A phenylalanine on a strand of the target, a ribonuclease P protein component from unclassified Gammaproteobacteria, lay among side chains from two loops of the starting nanobody. All structures here were computed, and every verdict on binding came from a prediction, not a measurement.

Target sequence: MGKELTLSKNLRRKKLTKEMFGWSVFSVTSEVSVFFNTNNDNKNSILVSIPKKAVKEAHKRNLLRRKTKEVFRLNAKREKTIDYLVRFNKFAEGFEGSLEDFFKNV

Starting nanobody: QVQLVESGGGLVQAGGSLRLSCAASGYTDSINSMGWFRQAPGKEREGVAAMSLFSGITLYADSVKGRFTISRDKGKNTVYLQMDSLKPEDTATYYCAAIEATPGFDLIIHWGQGTQVTVSS

Computed backbone of the complex, before any changes:
């Protein structure tokens, strides 16, 4: 990884963009999808997208963000230079193992 | 519209092999990835293998790693699932799926009609 879990300035500061629809996407579980694309920033980055209609309670959204970023921090390969967008369509439990496998195999 | 046609299923003894194919036709420009799901009676449909048509990256369920291989036919939207060292627990209806992302980051999954794989002991 570049600097710790620092997200790219563009990904952290901007809303989702139309360009991200052209990224590769896998459904990791029925609740969790990952859009991803290579970048030229010499580091991995992550953005977690959890619409309020998918998970209404803020503390649950924050929990999902913390869990997802921890899985990313522990498992994304340092030699990769990939932008990840992890999208939840509802509250999910038990997704960490599948997401770990995704990061290890992408 | 996208149409998916699977073939290659059948009855095979444990330890044997099968090769599934899935041809996508119709409006396929927006298909992002293709893959295989399976469903045994009384169970939920589960992912087996997938491939990004943009990057070529593949992903496998742990239960099939080392035994199954997904591949594609360049110039056509056809993917294959080579299934080796088959076990009775691999018995299921296998569905081809094609994944299309929408502007809202919702996925549209196009399904084939399924092909039966039966592995006898």

Numbering ran sequentially along each chain, not by an antibody scheme. That phenylalanine was target F26. The binder's CDR1 and CDR2 hydrogen-bonded along its strand, while CDR3 reached a hydrophobic patch around target F21 and F35. Each variant was made from the best design so far, called the template.

## Variant 1: positions 33 and 105

The changes were S to T at position 33 in CDR1 and F to L at position 105 in CDR3. Binder S33 had hydrogen-bonded to the target's V25 backbone and touched F26, while binder F105 had nestled among target L16, M20, F21, F35, L85 and R87. The pair rendered the binder far less potent in predicted binding. No reliable complex emerged. Threonine's extra methyl may have crowded the strand, but neither change was isolated.

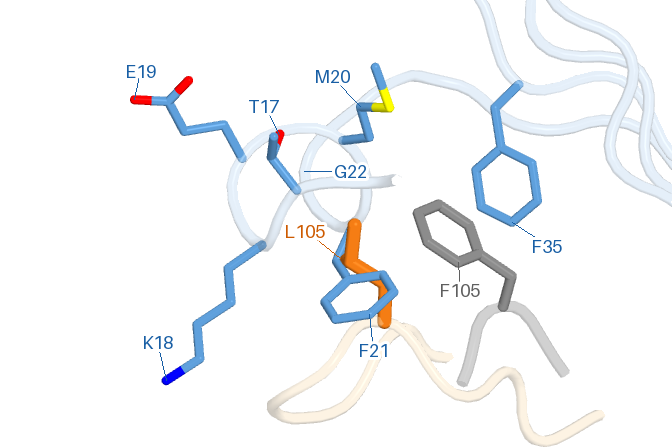
F to L at position 105, overlaid on the template's pose near target M20, F21 and F35, with the old side chain gray, the new one orange and target residues blue. The close-ups each come from a single predicted structure, whose polar contacts are dashed; only those that persist from model to model count as bonds in the text.

## Variant 2: positions 32 and 105

N to W at position 32 in CDR1 accompanied F to E at position 105, on the hydrophobic patch. Binder N32 had hydrogen-bonded to the backbone of target W23 and V25. In this variant, the modelled bond with the target was much weaker than in the template. Its placement was uncertain. Losing the amide and pushing a charge among nonpolar groups were both plausible costs.

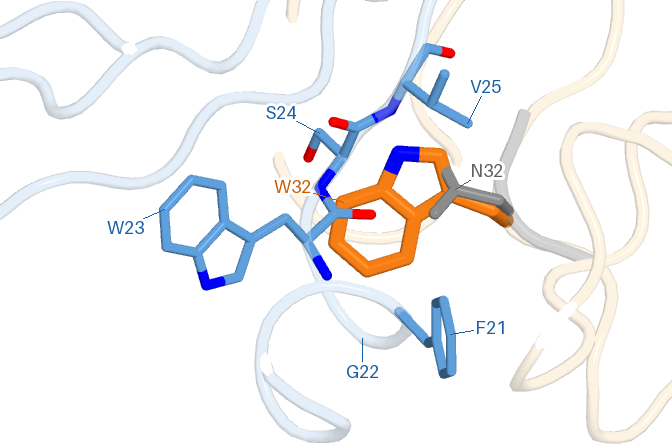
N to W at position 32, overlaid on the template's pose beside target W23, S24 and V25.

## Variant 3: positions 52 and 105

This variant combined S to G at position 52 in CDR2 with F to P at position 105. Binder S52 had hydrogen-bonded to target S24 and touched F26, and binder F105 had covered the patch. In predicted binding, the advantage went to the template by a wide margin. The model found no dependable arrangement, perhaps because glycine lacked the hydroxyl or proline distorted CDR3.

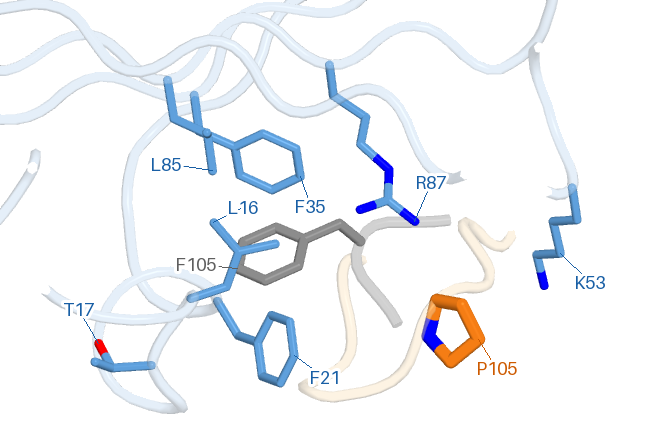
F to P at position 105, overlaid on the template's pose near target F21, F35 and R87.

## Variant 4: position 54

The single change was F to R at position 54 in CDR2, where the ring had rested against target G22. Applied to the template, it strongly favored predicted binding. Arginine hydrogen-bonded to the G22 backbone, and binder L107 gained contact with target S27. A flexible hydrogen-bond donor probably suited this backbone better than a nonpolar ring. This variant became the template.

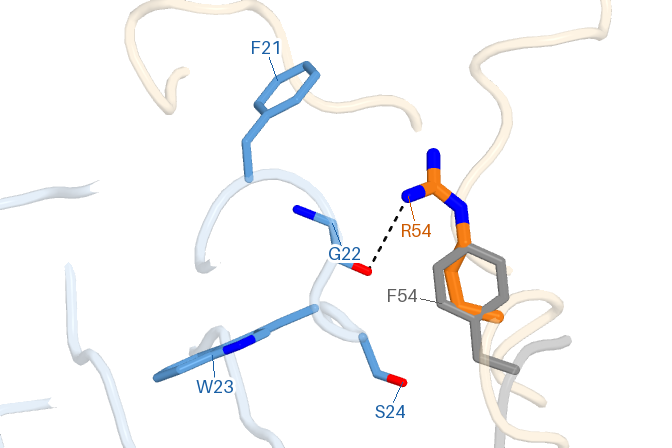
F to R at position 54, beside target F21, G22, W23 and S24.

## Variant 5: positions 52 and 105

S to Y at position 52 came with F to L at position 105. The serine had hydrogen-bonded to target S24, and the phenylalanine had filled the patch. In this model, the pair appeared to leave the binder far worse at binding. No trustworthy pose was obtained. Tyrosine may have been too large to sit against the strand, though its share of the loss was unknown.

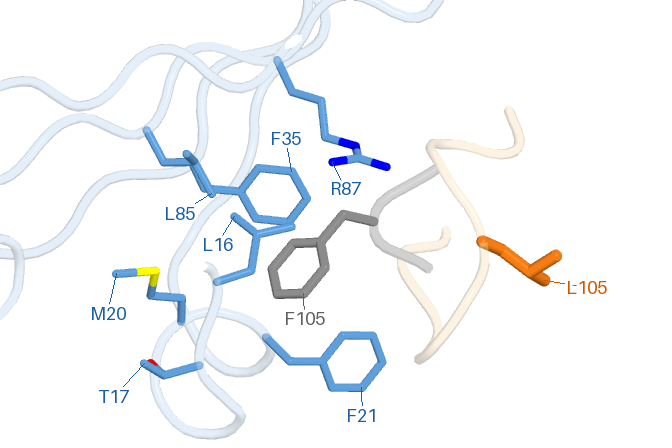
F to L at position 105, overlaid on the template's pose near target M20, F21 and F35.

## Variant 6: position 105

F to Q at position 105 replaced the ring on the patch with a polar amide. Predicted affinity turned out lower than the template's. Glutamine only grazed target F21, and binder G104 lost its backbone hydrogen bond to target R87. Other CDR3 contacts shifted, with binder I99 meeting target V25 and F26. The patch seemed to need a nonpolar occupant to hold the loop in place.

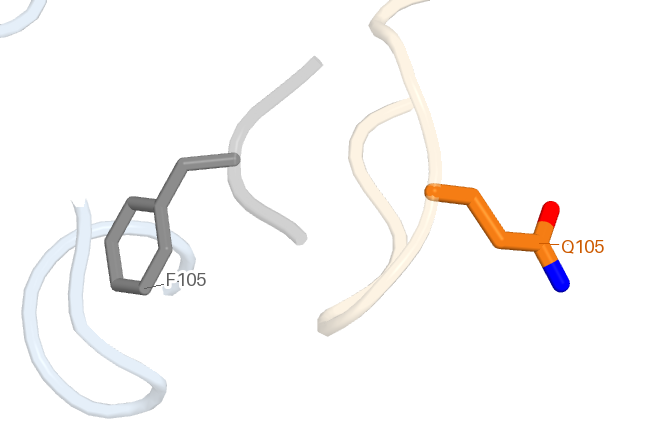
F to Q at position 105, with the old binder overlaid on the new pose and no target residue near enough to draw.

## Variant 7: positions 105 and 109

F to Y at position 105 was paired with I to L at position 109, also in CDR3. The phenylalanine had spanned the patch, while the isoleucine had brushed target S27. The pair rendered the binder less potent in computed binding. Tyrosine kept target L16 and F21 and made a backbone hydrogen bond to R87, but lost the remaining packing. Binder L109 still only brushed target S27, so the hydroxyl in a greasy site was the likelier cause.

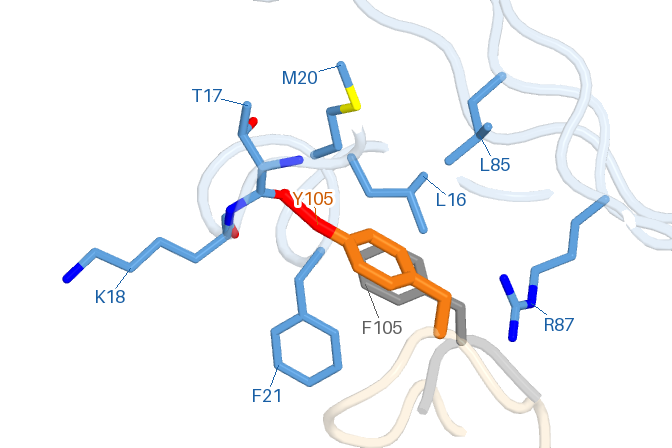
F to Y at position 105, near target L16, F21 and R87.

## Variant 8: position 99

I to V at position 99 shortened a CDR3 residue that had lightly touched target V25 and S27. The predicted bond with the target was about as strong as in the template. Valine still grazed V25, suggesting that the missing methyl had contributed little. The template was retained.

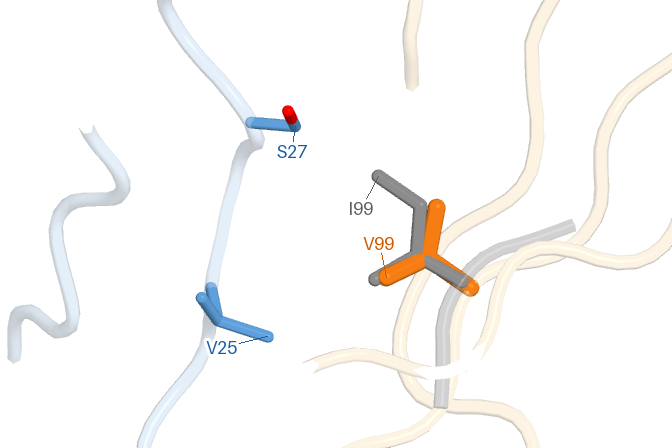
I to V at position 99, beside target V25 and S27.

## Variant 9: positions 55 and 103

The changes were S to I at position 55 in CDR2 and P to G at position 103 in CDR3. The serine had hydrogen-bonded to target S24, and the proline had leaned on target F21. Predicted binding gave the template a large advantage. The variant could not be placed with confidence. A lost hydrogen bond, a floppier CDR3 or both could have been responsible.

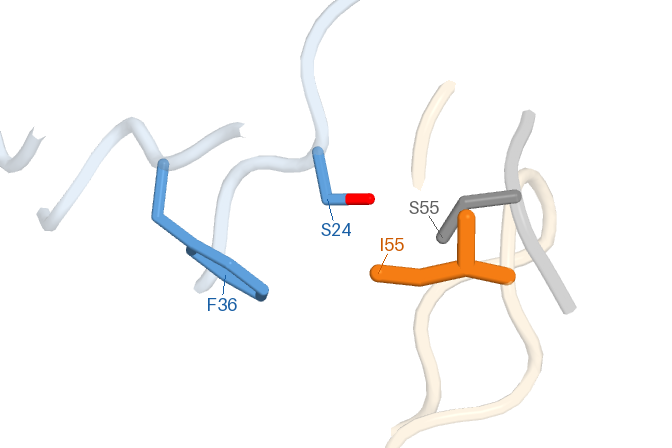
S to I at position 55, near target S24 and F36.

## Variant 10: positions 32 and 33

N to Q at position 32 and S to K at position 33 altered both CDR1 residues that had hydrogen-bonded to the target's V25 backbone. Applied to the template, they strongly disfavored modelled binding. No convincing complex formed. Longer side chains probably fitted poorly where the loop ran so close to the strand.

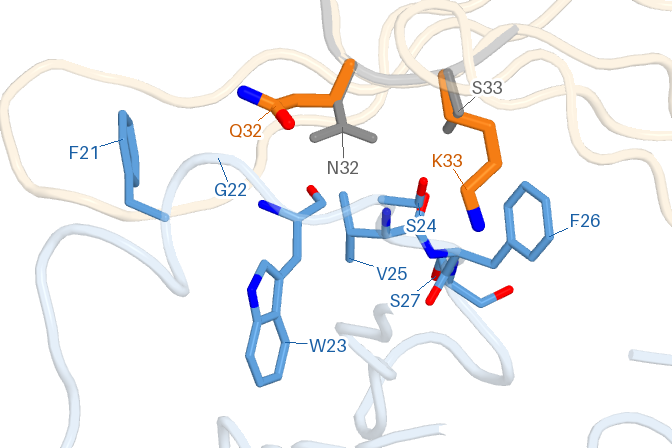
N to Q at position 32 and S to K at position 33, overlaid on the template's pose along target W23 to F26.

## Variant 11: positions 99 and 107

I to V at position 99 returned with L to V at position 107 in CDR3. The isoleucine had skimmed target V25 and S27, while the leucine had packed against both and against the target's own S33. In this model, the pair appeared to leave the binder better at binding. Binder V107 lay against target S33 and F35, and binder I109 settled onto target S27. Since the change at 99 had been neutral alone, the gain probably came from 107, where a shorter side chain may have seated the loop closer. Both changes entered the template.

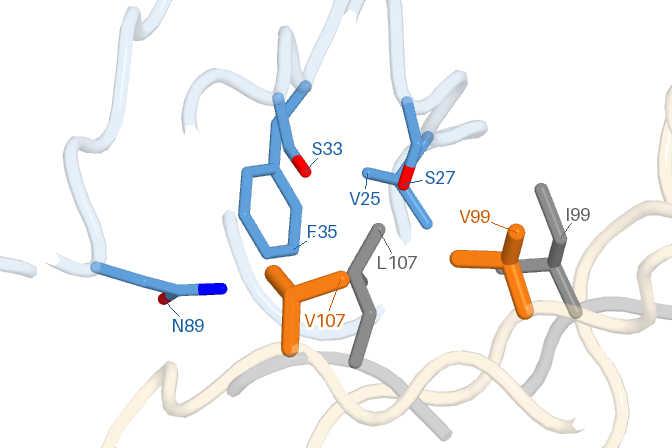
L to V at position 107 and I to V at position 99, near target V25, S27, S33 and F35.

## Variant 12: positions 52 and 105

S to Y at position 52 was combined with F to Y at position 105. The serine had engaged target S24 and F26, and the phenylalanine had occupied the patch, with a backbone hydrogen bond to target R87. Computed affinity turned out far lower. The pose was unreliable, but each tyrosine had appeared in an earlier loss, consistent with crowding at 52 and unwelcome polarity at 105.

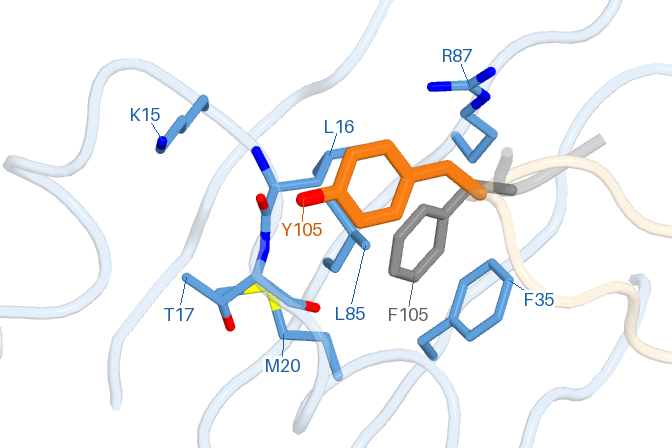
F to Y at position 105, overlaid on the template's pose near target M20, F35 and R87.

## Variant 13: positions 33 and 55

S to P at position 33 accompanied S to N at position 55. These serines had hydrogen-bonded to the target's V25 backbone and to its S24, respectively. The changes rendered the binder much less potent in predicted binding. No credible pose resulted. Proline, lacking both a hydroxyl and a backbone NH, was the likelier culprit, although it was not tested alone.

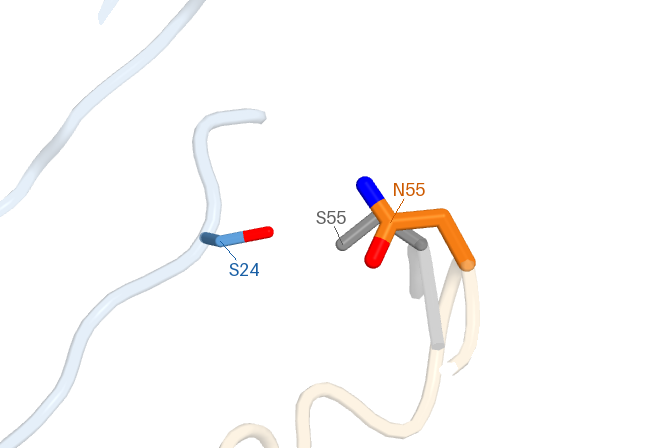
S to N at position 55, overlaid on the template's pose beside target S24.

## Variant 14: positions 99 and 105

V to S at position 99 came with F to L at position 105. The valine had grazed target V25 and S27, and the phenylalanine had filled the patch. In this variant, the predicted bond with the target was stronger than in the template. Serine hydrogen-bonded to target S27. Leucine lay against target T17, M20, F21 and F35 and kept the backbone bond to R87, while binder framework residue F37 met target V28.

The new hydrogen bond may have helped, but the credit could not be divided. Leucine's fit here suggested that its partner changes had caused the losses in variants 1 and 5, though those templates differed. Both changes were carried forward.

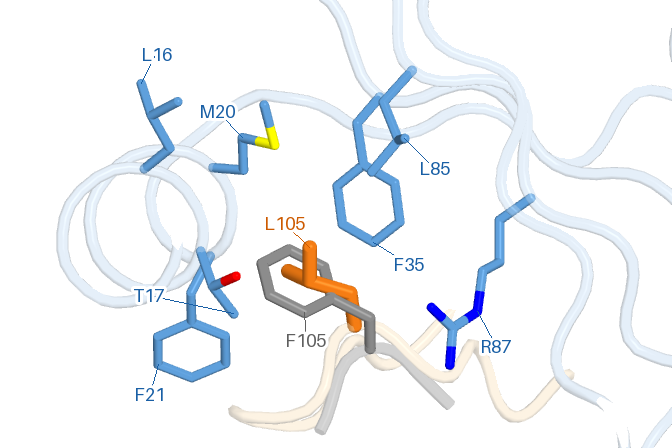
F to L at position 105, among target T17, M20, F21, F35 and R87.

## Variant 15: positions 54 and 55

The changes were R to K at position 54 and S to N at position 55. By now the arginine only skimmed target F21 through S24, while the serine hydrogen-bonded to S24. Against the template, predicted binding was roughly a tie. Lysine rested on target G22 and W23, and asparagine kept the S24 bond, so similar chemistry apparently sufficed. The template stayed as it was.

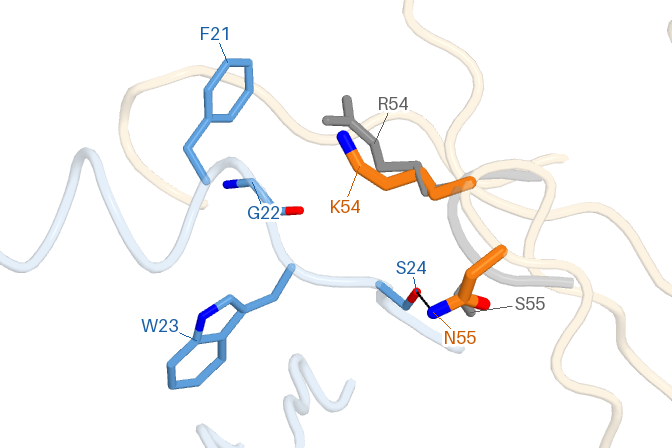
R to K at position 54 and S to N at position 55, beside target G22, W23 and S24.

## Variant 16: positions 54 and 109

R to Q at position 54 was paired with I to S at position 109. The arginine had lain loosely near target G22, and the isoleucine had packed against target S27 and S30. Applied to the template, the pair heavily disfavored predicted binding. With no reliable complex, contacts could not show whether the lost charge or the lost packing mattered more.

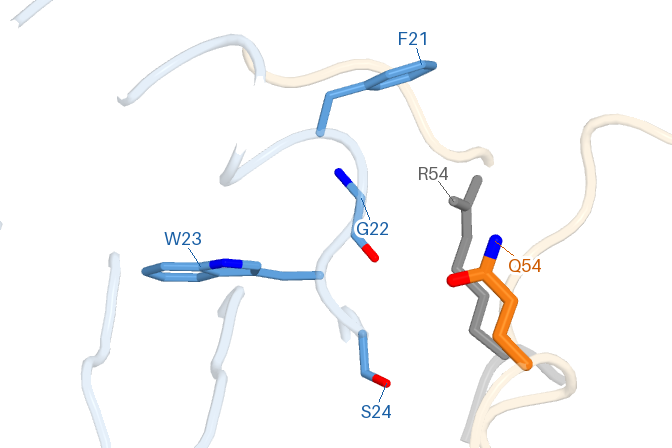
R to Q at position 54, overlaid on the template's pose near target F21 to S24.

## The best design and what the target favored

Variant 14 was the best overall, with predicted binding far better than at the start. It carried F to R at position 54, I to S at position 99, F to L at position 105 and L to V at position 107.

Final sequence: QVQLVESGGGLVQAGGSLRLSCAASGYTDSINSMGWFRQAPGKEREGVAAMSLRSGITLYADSVKGRFTISRDKGKNTVYLQMDSLKPEDTATYYCAASEATPGLDVIIHWGQGTQVTVSS

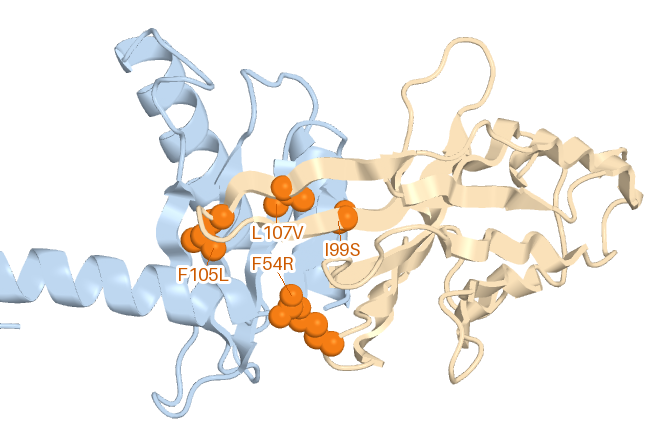
The whole final complex, with the target pale blue, the binder pale orange and side chains that differ from the start as orange spheres.

In this confidently modelled interface, binder S33, A50, S52 and L59 surrounded target F26. Binder D106 formed salt bridges with target K53 and R87, and framework residues Y60, D62 and K65 hydrogen-bonded to target N105, though none of these four was varied.

Along the target strand, the predictions favored small polar binder residues: N32, S33, S52 and S99, with serine or asparagine at 55. At 54 they preferred arginine to phenylalanine, and lysine appeared to serve too. Across the hydrophobic patch and its edge, they favored leucine or phenylalanine at 105 and a compact valine at 107, with P103 and I109 retained.

They argued against polar or charged side chains at 105. Less certainly, because those changes came in pairs, they also argued against added bulk at 32, 33 or 52, and against proline or glycine in place of the loops' contact residues.